Scientist: A phenylalanine, the first of two in a row on a loop, stands out at this site on a DUF4352 domain-containing protein from Dermacoccaceae. The binder is a nanobody, and both chains are numbered sequentially.

Target: MCEDTGSYTIDRGSVSAKPLNTVQKGKGIGGTIDISFGQPTLDTSSGNSFFPGEGMQTVIYPVTLKLSDGDFFTASYLKFGLTDQSGNPCKADVLNAVISGSDKLDVESLSPGDTLTKKLAFAVPVGADLSKYSLVFNDDSNGDAEVAWTAK

Starting binder: QVQLVESGGGSVQAGGSLRLSCAASGNTSGIKILGWFRQAPGKEREGVAALVVLDGVTYYADSVKGRFTVSLDNAKNTVYLQMNSLKPEDTALYYCAAELGYSGGRSRTPFEFDYWGQGTQVTVSA

Predicted starting complex, target first:
């Protein structure tokens, strides 16, 4: 099962998941962001001593963000998560173990008209059934998911 | 510029415990990641544990999971490594390292930390 012990983890909550490629809106203090995820890629050969860890493999999601209303949105990897079938948060690759820093979603500021495509990577158990996992968003980077997608 | 000073190393018998400390000083407000690395004689330096300052997420090498715990006291700018159930193969020079904040879109090689301490020796006898 997934495990992430960080202070900022998003709980799956009860929001209904939409299909993976569905554009959904996330609300922030300064505006509204359009969020969509592309098809996942499994990586079984990359990593380092810290990530993804023994018995785990990496799943990589392209994420596209577009500021659709308002003056700004501050995107952060902390606002997105992957949860397993039981709602356990999966650990993300913050250390650039699998994804290079230039490709990874980190802390980004979007202005009107900006579109950003980056990657998020998570550790999942080898053999995980991603159709039972959920991608989640919460602007406060904590608490119950405000928006969710099926992870496959 | 950041200075890192490790302490708490020493000799201990197998099965024992030690607690390493790393005090960070200087311009520390931009530190994003604090890590512990080790190097045994004749071996390459390897990652042991890391902590992301903003959210407290921790990472461990598989060889130390369940035995070692990294933690941060933000008020003291000090990161700790609690090492339990020590084994002779844990014998090494242990280094603290710091990586400063994201450059947003810049490419970085994994584990190229910006600042390093001089190390503290840990010796575990059978």
């Amino acid at each position: 099962m997934c495990e992430d012990t960080g202070s900022y983890t998003i709980d799956r909550g009860s929001v209904s998941a939409k299909p993976l490629n569905t554009v959904q809106k996330g609300k922030g203090i300064g505006g509204t962001i359009d969020i969509s995820f592309g098809q996942p890629t499994l990586d079984t050969s990359s990593g380092n001593s810290f990530f993804p860890g023994e018995g785990m493999q990496t799943v990589i999601y392209p994420v596209t963000l577009k500021l659709s209303d308002g003056d700004f949105f501050t995107a952060s990897y902390l606002k997105f998560g992957l949860t397993d079938q039981s709602g356990n948060p999966c650990k993300a690759d913050v250390l650039n173990a699998v994804i290079s820093g230039s490709d990874k979603l980190d802390v980004e500021s979007l202005s009107p008209g900006d579109t950003l495509t980056k990657k998020l990577a998570f550790a999942v158990p080898v053999g995980a059934d991603l159709s039972k996992y959920s991608l989640v968003f919460n602007d406060d980077s904590n608490g119950d998911a405000e928006v969710a997608w099926t992870a496959k | 510029q950041v200075q890192l000073v490790e302490s708490g190393g020493g000799s201990v018998q197998a099965g024992g415990s030690l607690r390493l400390s790393c005090a960070a000083s200087g311009n520390t407000s931009g530190i994003k990641i604090l890590g512990w690395f080790r190097q045994a004689p004749g071996k390459e330096r390897e990652g042991v544990a890391a902590l992301v300052v903003l959210d407290g997420v921790t990472y461990y090498a598989d060889s130390v999971k369940g035995r070692f715990t990294v933690s941060l006291d933000n008020a003291k700018n000090t990161v700790y490594l609690q090492m339990n159930s020590l084994k002779p193969e844990d014998t090494a020079l242990y280094y603290c390292a710091a990586e400063l904040g994201y450059s947003g879109g810049r490419s970085r090689t994994p584990f190229e930390f910006d600042y390093w301490g001089q190390g503290t020796q840990v010796t575990v006898s059978a």

What surrounds that residue?

Colleague: It is the target's F50, in a site made mostly of loops, including those carrying G6 to Y8 and K91 to N96. Every structure and outcome here is computed, with predicted complexes judged at their interface, and nothing is measured. Each trial is compared with the parent sequence, the best design so far.

Scientist: The first trial is F111L in CDR3, where the binder's phenylalanine rests against the target's N48 and F50. What happens?

Colleague: The modelled interface improves, and this becomes the parent sequence. Leucine keeps both neighbours, while the binder's Y102 gains contact with the target's V107. A nonpolar side chain apparently serves here without being aromatic.

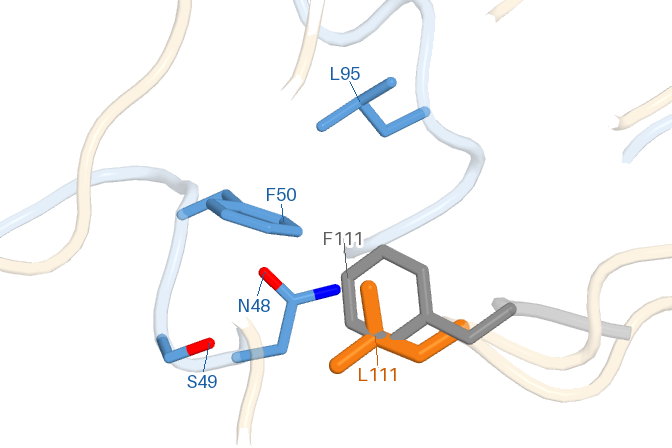
F111L beside the target's N48, S49, F50 and L95, with the old side chain gray, the new one orange and target residues blue. The close-ups each come from a single predicted structure, whose polar contacts are dashed; the description keeps to bonds found in a majority of the models.

Scientist: The binder's V57, in CDR2, lies against the target's G6. How does V57F fare?

Colleague: It scores below the parent sequence, and no reliable pose emerges. Valine may fit closely against the glycine's backbone, where a ring would be too bulky.

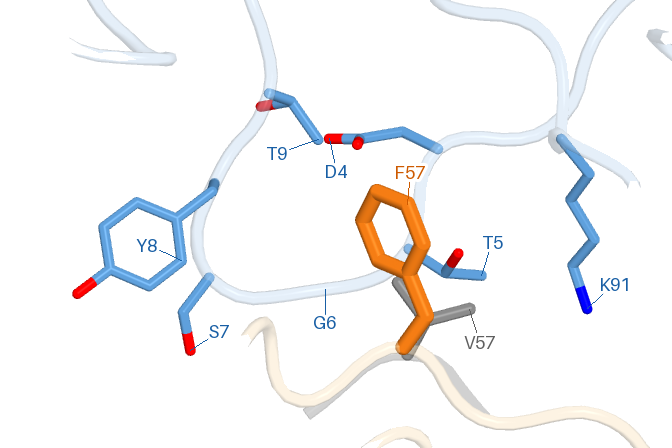
V57F with the target's D4 to T9 and K91.

Scientist: Next door, the binder's T58 uses its backbone to hydrogen bond with the target's K91. What about T58S?

Colleague: The replacement is predicted to be damaging, and the binder's placement becomes uncertain. Serine has the same backbone, so the contact doesn't explain this. Threonine's branched side chain might help hold the strand in shape.

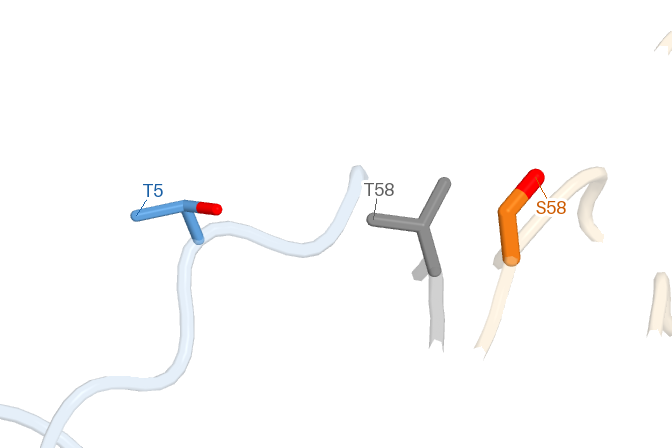
T58S with the target's T5.

Scientist: S107D and T109D come together, at CDR3 positions with no consistent target contact. What is the result?

Colleague: The pair is expected to make a stronger binder, and both enter the parent sequence. The binder's D107 just grazes the target's S100, and D109 has no steady partner. The binder's Y102 loses its contact, but its K32 also leaves the vicinity of the target's K104. Relief of that repulsion may help, though neither replacement can be credited alone.

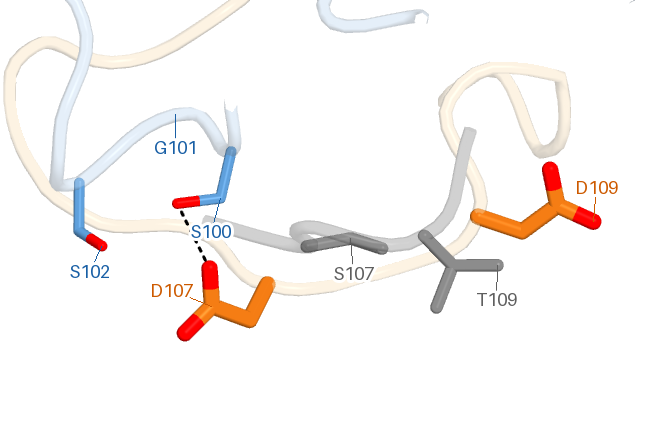
S107D and T109D near the target's S100, G101 and S102, with the old binder laid onto the new pose.

Scientist: Back at the binder's V57, against the target's G6, what does V57N do?

Colleague: The modelled interface deteriorates. Asparagine still touches G6, and the binder's Y59 gains the target's V94, but the backbone-to-backbone hydrogen bond between the binder's D55 and the target's S7 disappears. Taken with V57F, this suggests that a compact, nonpolar side chain best supports that pairing.

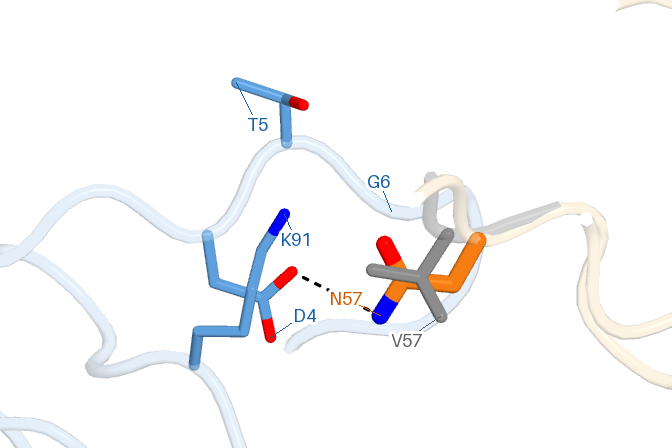
V57N with the target's D4, T5, G6 and K91.

Scientist: The binder's Y59, in CDR2, contacts the target's F50, K91 and L95 and hydrogen bonds to the backbone of A92. And Y59Q?

Colleague: That is expected to be a weaker binder. Glutamine keeps the hydrogen bond and touches V94 and L95, but gives up F50 and K91. The rest of CDR2 trades contacts too: D55, for instance, gains a bond to the target's Y77 and loses its backbone pairing with S7. Tyrosine's ring probably matters as well as its hydroxyl.

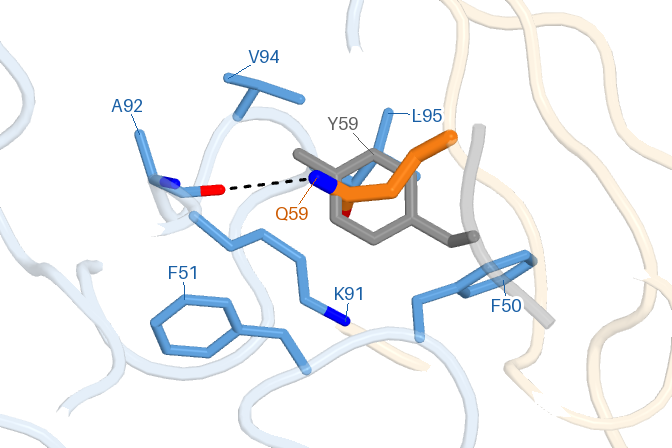
Y59Q among the target's F50, F51, K91, A92, V94 and L95.

Scientist: What of D107E, where the binder's aspartate only brushes the target's S100?

Colleague: It is predicted to be tolerated, scoring about level, so the parent sequence keeps D107. The longer glutamate settles against S100 with the same charge, and that extra contact seems to count for little.

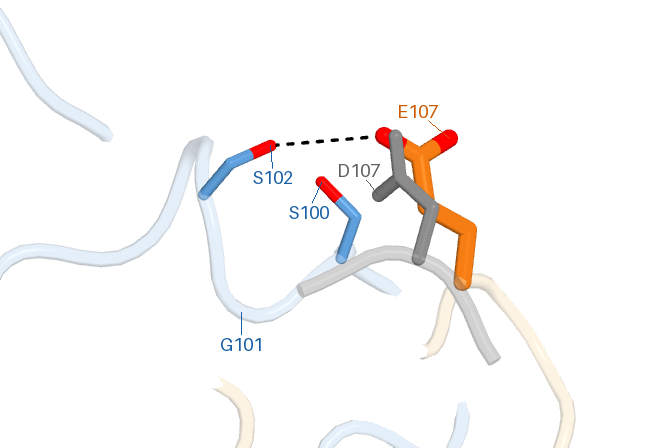
D107E near the target's S100, G101 and S102.

Scientist: The binder's Y102, in CDR3, now has no stable partner on the target. How does Y102L compare?

Colleague: It scores above the parent sequence and is carried forward. The backbone of L102 forms a hydrogen bond with the target's N96. The smaller side chain may let the loop come close enough to make it.

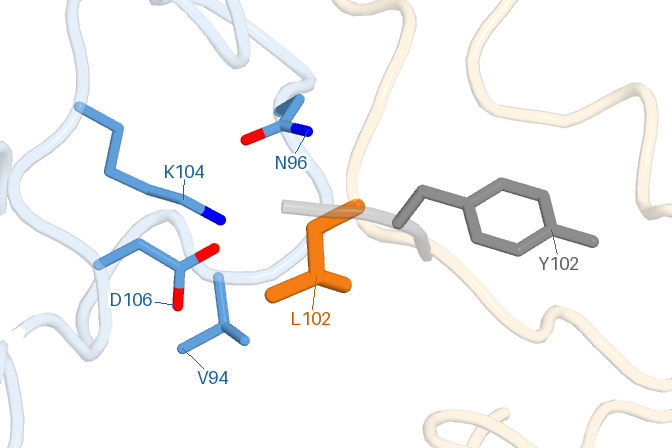
Y102L with the target's V94, N96, K104 and D106, the old binder laid onto the new pose.

Scientist: Another trial combines Y59W and R106K. The binder's Y59 now touches the target's F51 alongside its earlier partners. Its R106 forms a salt bridge with the target's D43, and both leans on V98 and hydrogen bonds to its backbone. What follows?

Colleague: The modelled interface deteriorates sharply, with no dependable pose. Tryptophan is larger and lacks the hydroxyl, while lysine keeps the charge but offers fewer hydrogen bonds than arginine. Either replacement, or both, could be responsible.

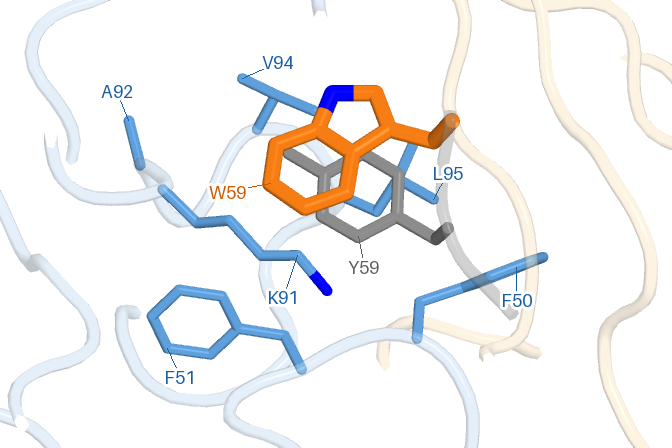
Y59W among the target's F50, F51, K91, A92, V94 and L95.

Scientist: The binder's A50, in CDR2, happens to touch the target residue of the same number, F50. What does A50F give?

Colleague: It is expected to be a much weaker binder, and the prediction settles on no convincing pose. Alanine probably leaves room for the target's ring, which a second ring would crowd out.

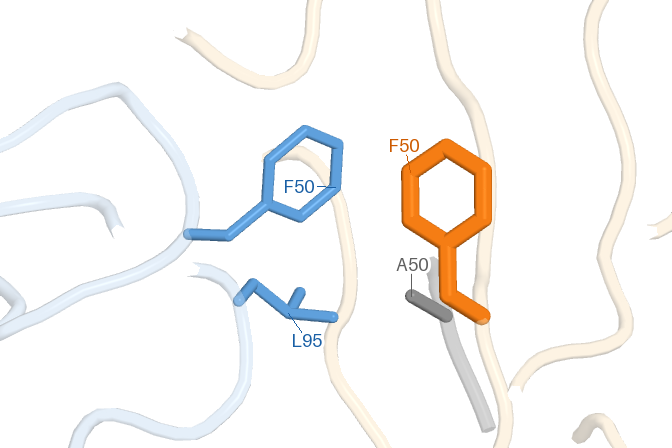
The binder's A50F with the target's F50 and L95.

Scientist: And V52F, where the binder's valine meets the target's V94?

Colleague: This scores far below the parent sequence, again without a trustworthy pose. Two valines can make a close nonpolar contact, and there may be no space between them for a ring.

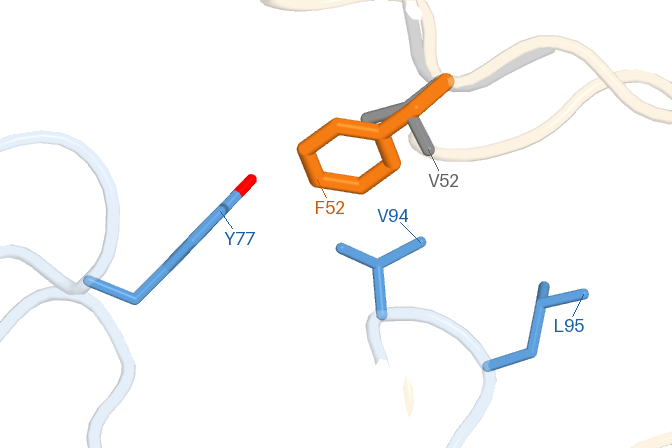
V52F with the target's Y77, V94 and L95.

Scientist: The binder's F113, in CDR3, makes no lasting contact with the target. What happens with F113W?

Colleague: It is predicted to be advantageous and joins the parent sequence. Tryptophan only skims the target's F50, but the backbone of the binder's framework G47 gains a hydrogen bond to the target's S49. The benefit may be indirect, through how that target loop is seated.

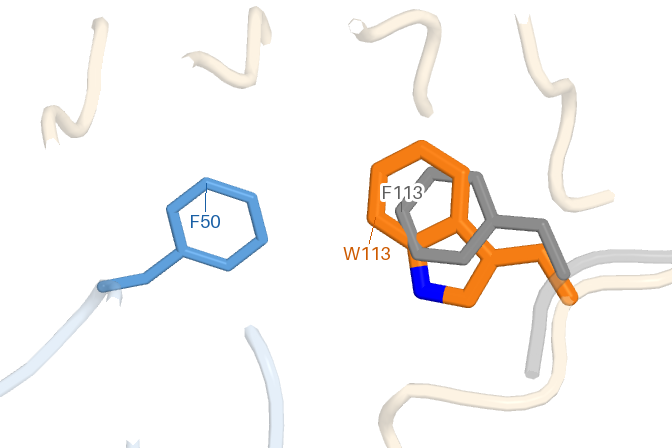
F113W with the target's F50.

Scientist: How about G105L, where the binder's CDR3 glycine lightly touches the target's G101?

Colleague: The design scores below the parent sequence. Leucine finds no steady partner, so it adds bulk without packing. Glycine may also permit a loop shape that leucine resists.

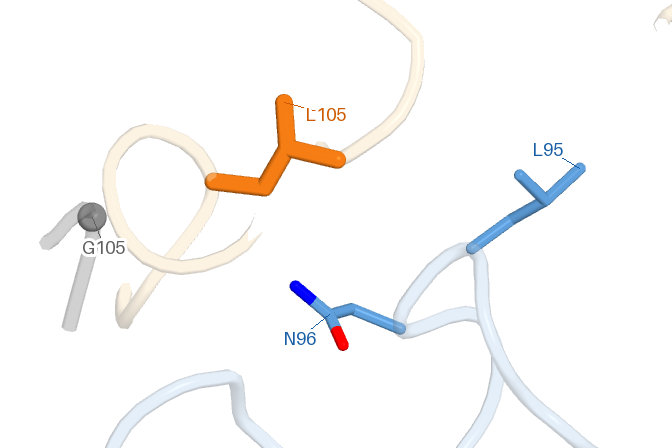
G105L with the target's L95 and N96.

Scientist: The binder's L111 still lies against the target's N48 and F50. What does L111Q do?

Colleague: The replacement is predicted to be severely damaging. Glutamine makes only glancing contact with N48 and S49 and loses F50. Phenylalanine and leucine both reach that ring, so a nonpolar surface is probably what this position needs.

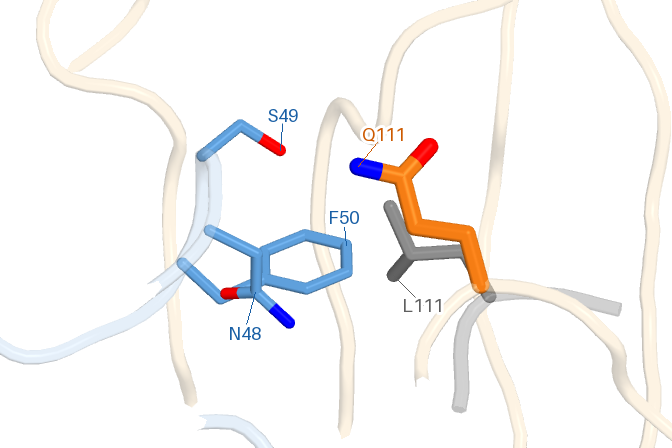
L111Q with the target's N48, S49 and F50.

Scientist: Beside it, the binder's P110 rests on the target's N96. And P110S?

Colleague: The modelled interface deteriorates. Serine hydrogen bonds to the target's N48 but no longer packs against N96. The new bond seems not to repay the lost packing and, perhaps, the lost rigidity of proline.

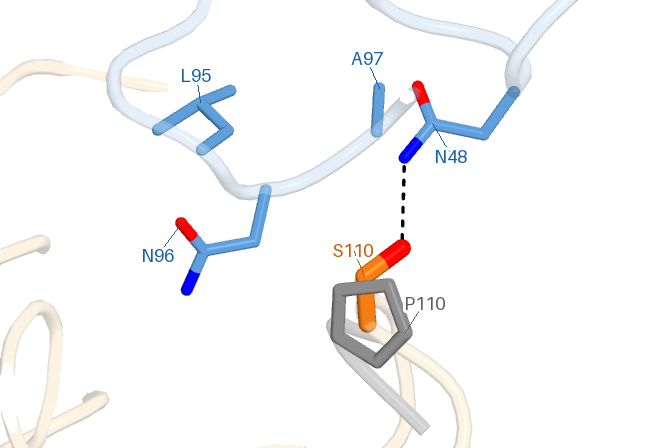
P110S with the target's N48, L95, N96 and A97.

Scientist: Which design is best overall?

Colleague: The one carrying Y102L, S107D, T109D, F111L and F113W, all in CDR3. It scores far above the starting binder, although its predicted interface is only moderately confident.

Final binder: QVQLVESGGGSVQAGGSLRLSCAASGNTSGIKILGWFRQAPGKEREGVAALVVLDGVTYYADSVKGRFTVSLDNAKNTVYLQMNSLKPEDTALYYCAAELGLSGGRDRDPLEWDYWGQGTQVTVSA

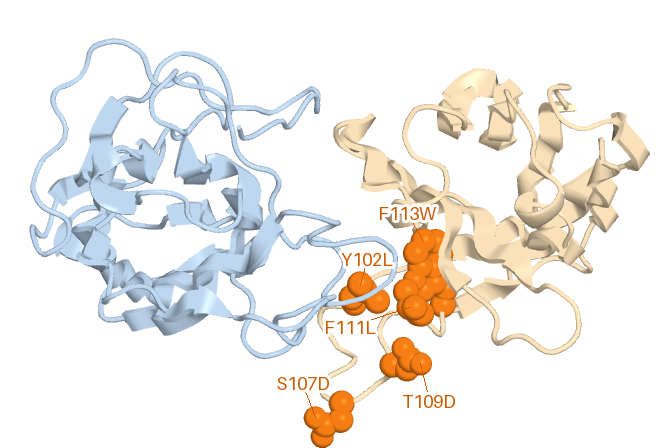
The whole final complex, with the target pale blue, the binder pale orange and the side chains that differ from the start as orange spheres.

Scientist: So what does this target want from a binder?

Colleague: The predictions favor a nonpolar setting for the target's F50, formed by the binder's F37, A50, Y59 and L111. Position 50 does best small, 111 prefers leucine, and 59 prefers tyrosine, which combines packing with a hydrogen bond to the target's A92. The binder's I33 and L102 join it against the target's L95.

They also favor backbone hydrogen bonds from the binder's D55 to the target's S7, T58 to K91, L102 to N96 and G47 to S49. Around these, the preferred binder residues are valine at 52 and 57, glycine at 105, proline at 110 and tryptophan at 113. Aspartates at 107 and 109 are supported only as a pair, with glutamate tolerated at 107.

What they disfavor is phenylalanine at binder positions 50, 52 and 57, polar amides at 57, 59 and 111, serine at 58 and 110, leucine at 105, and Y59W combined with R106K.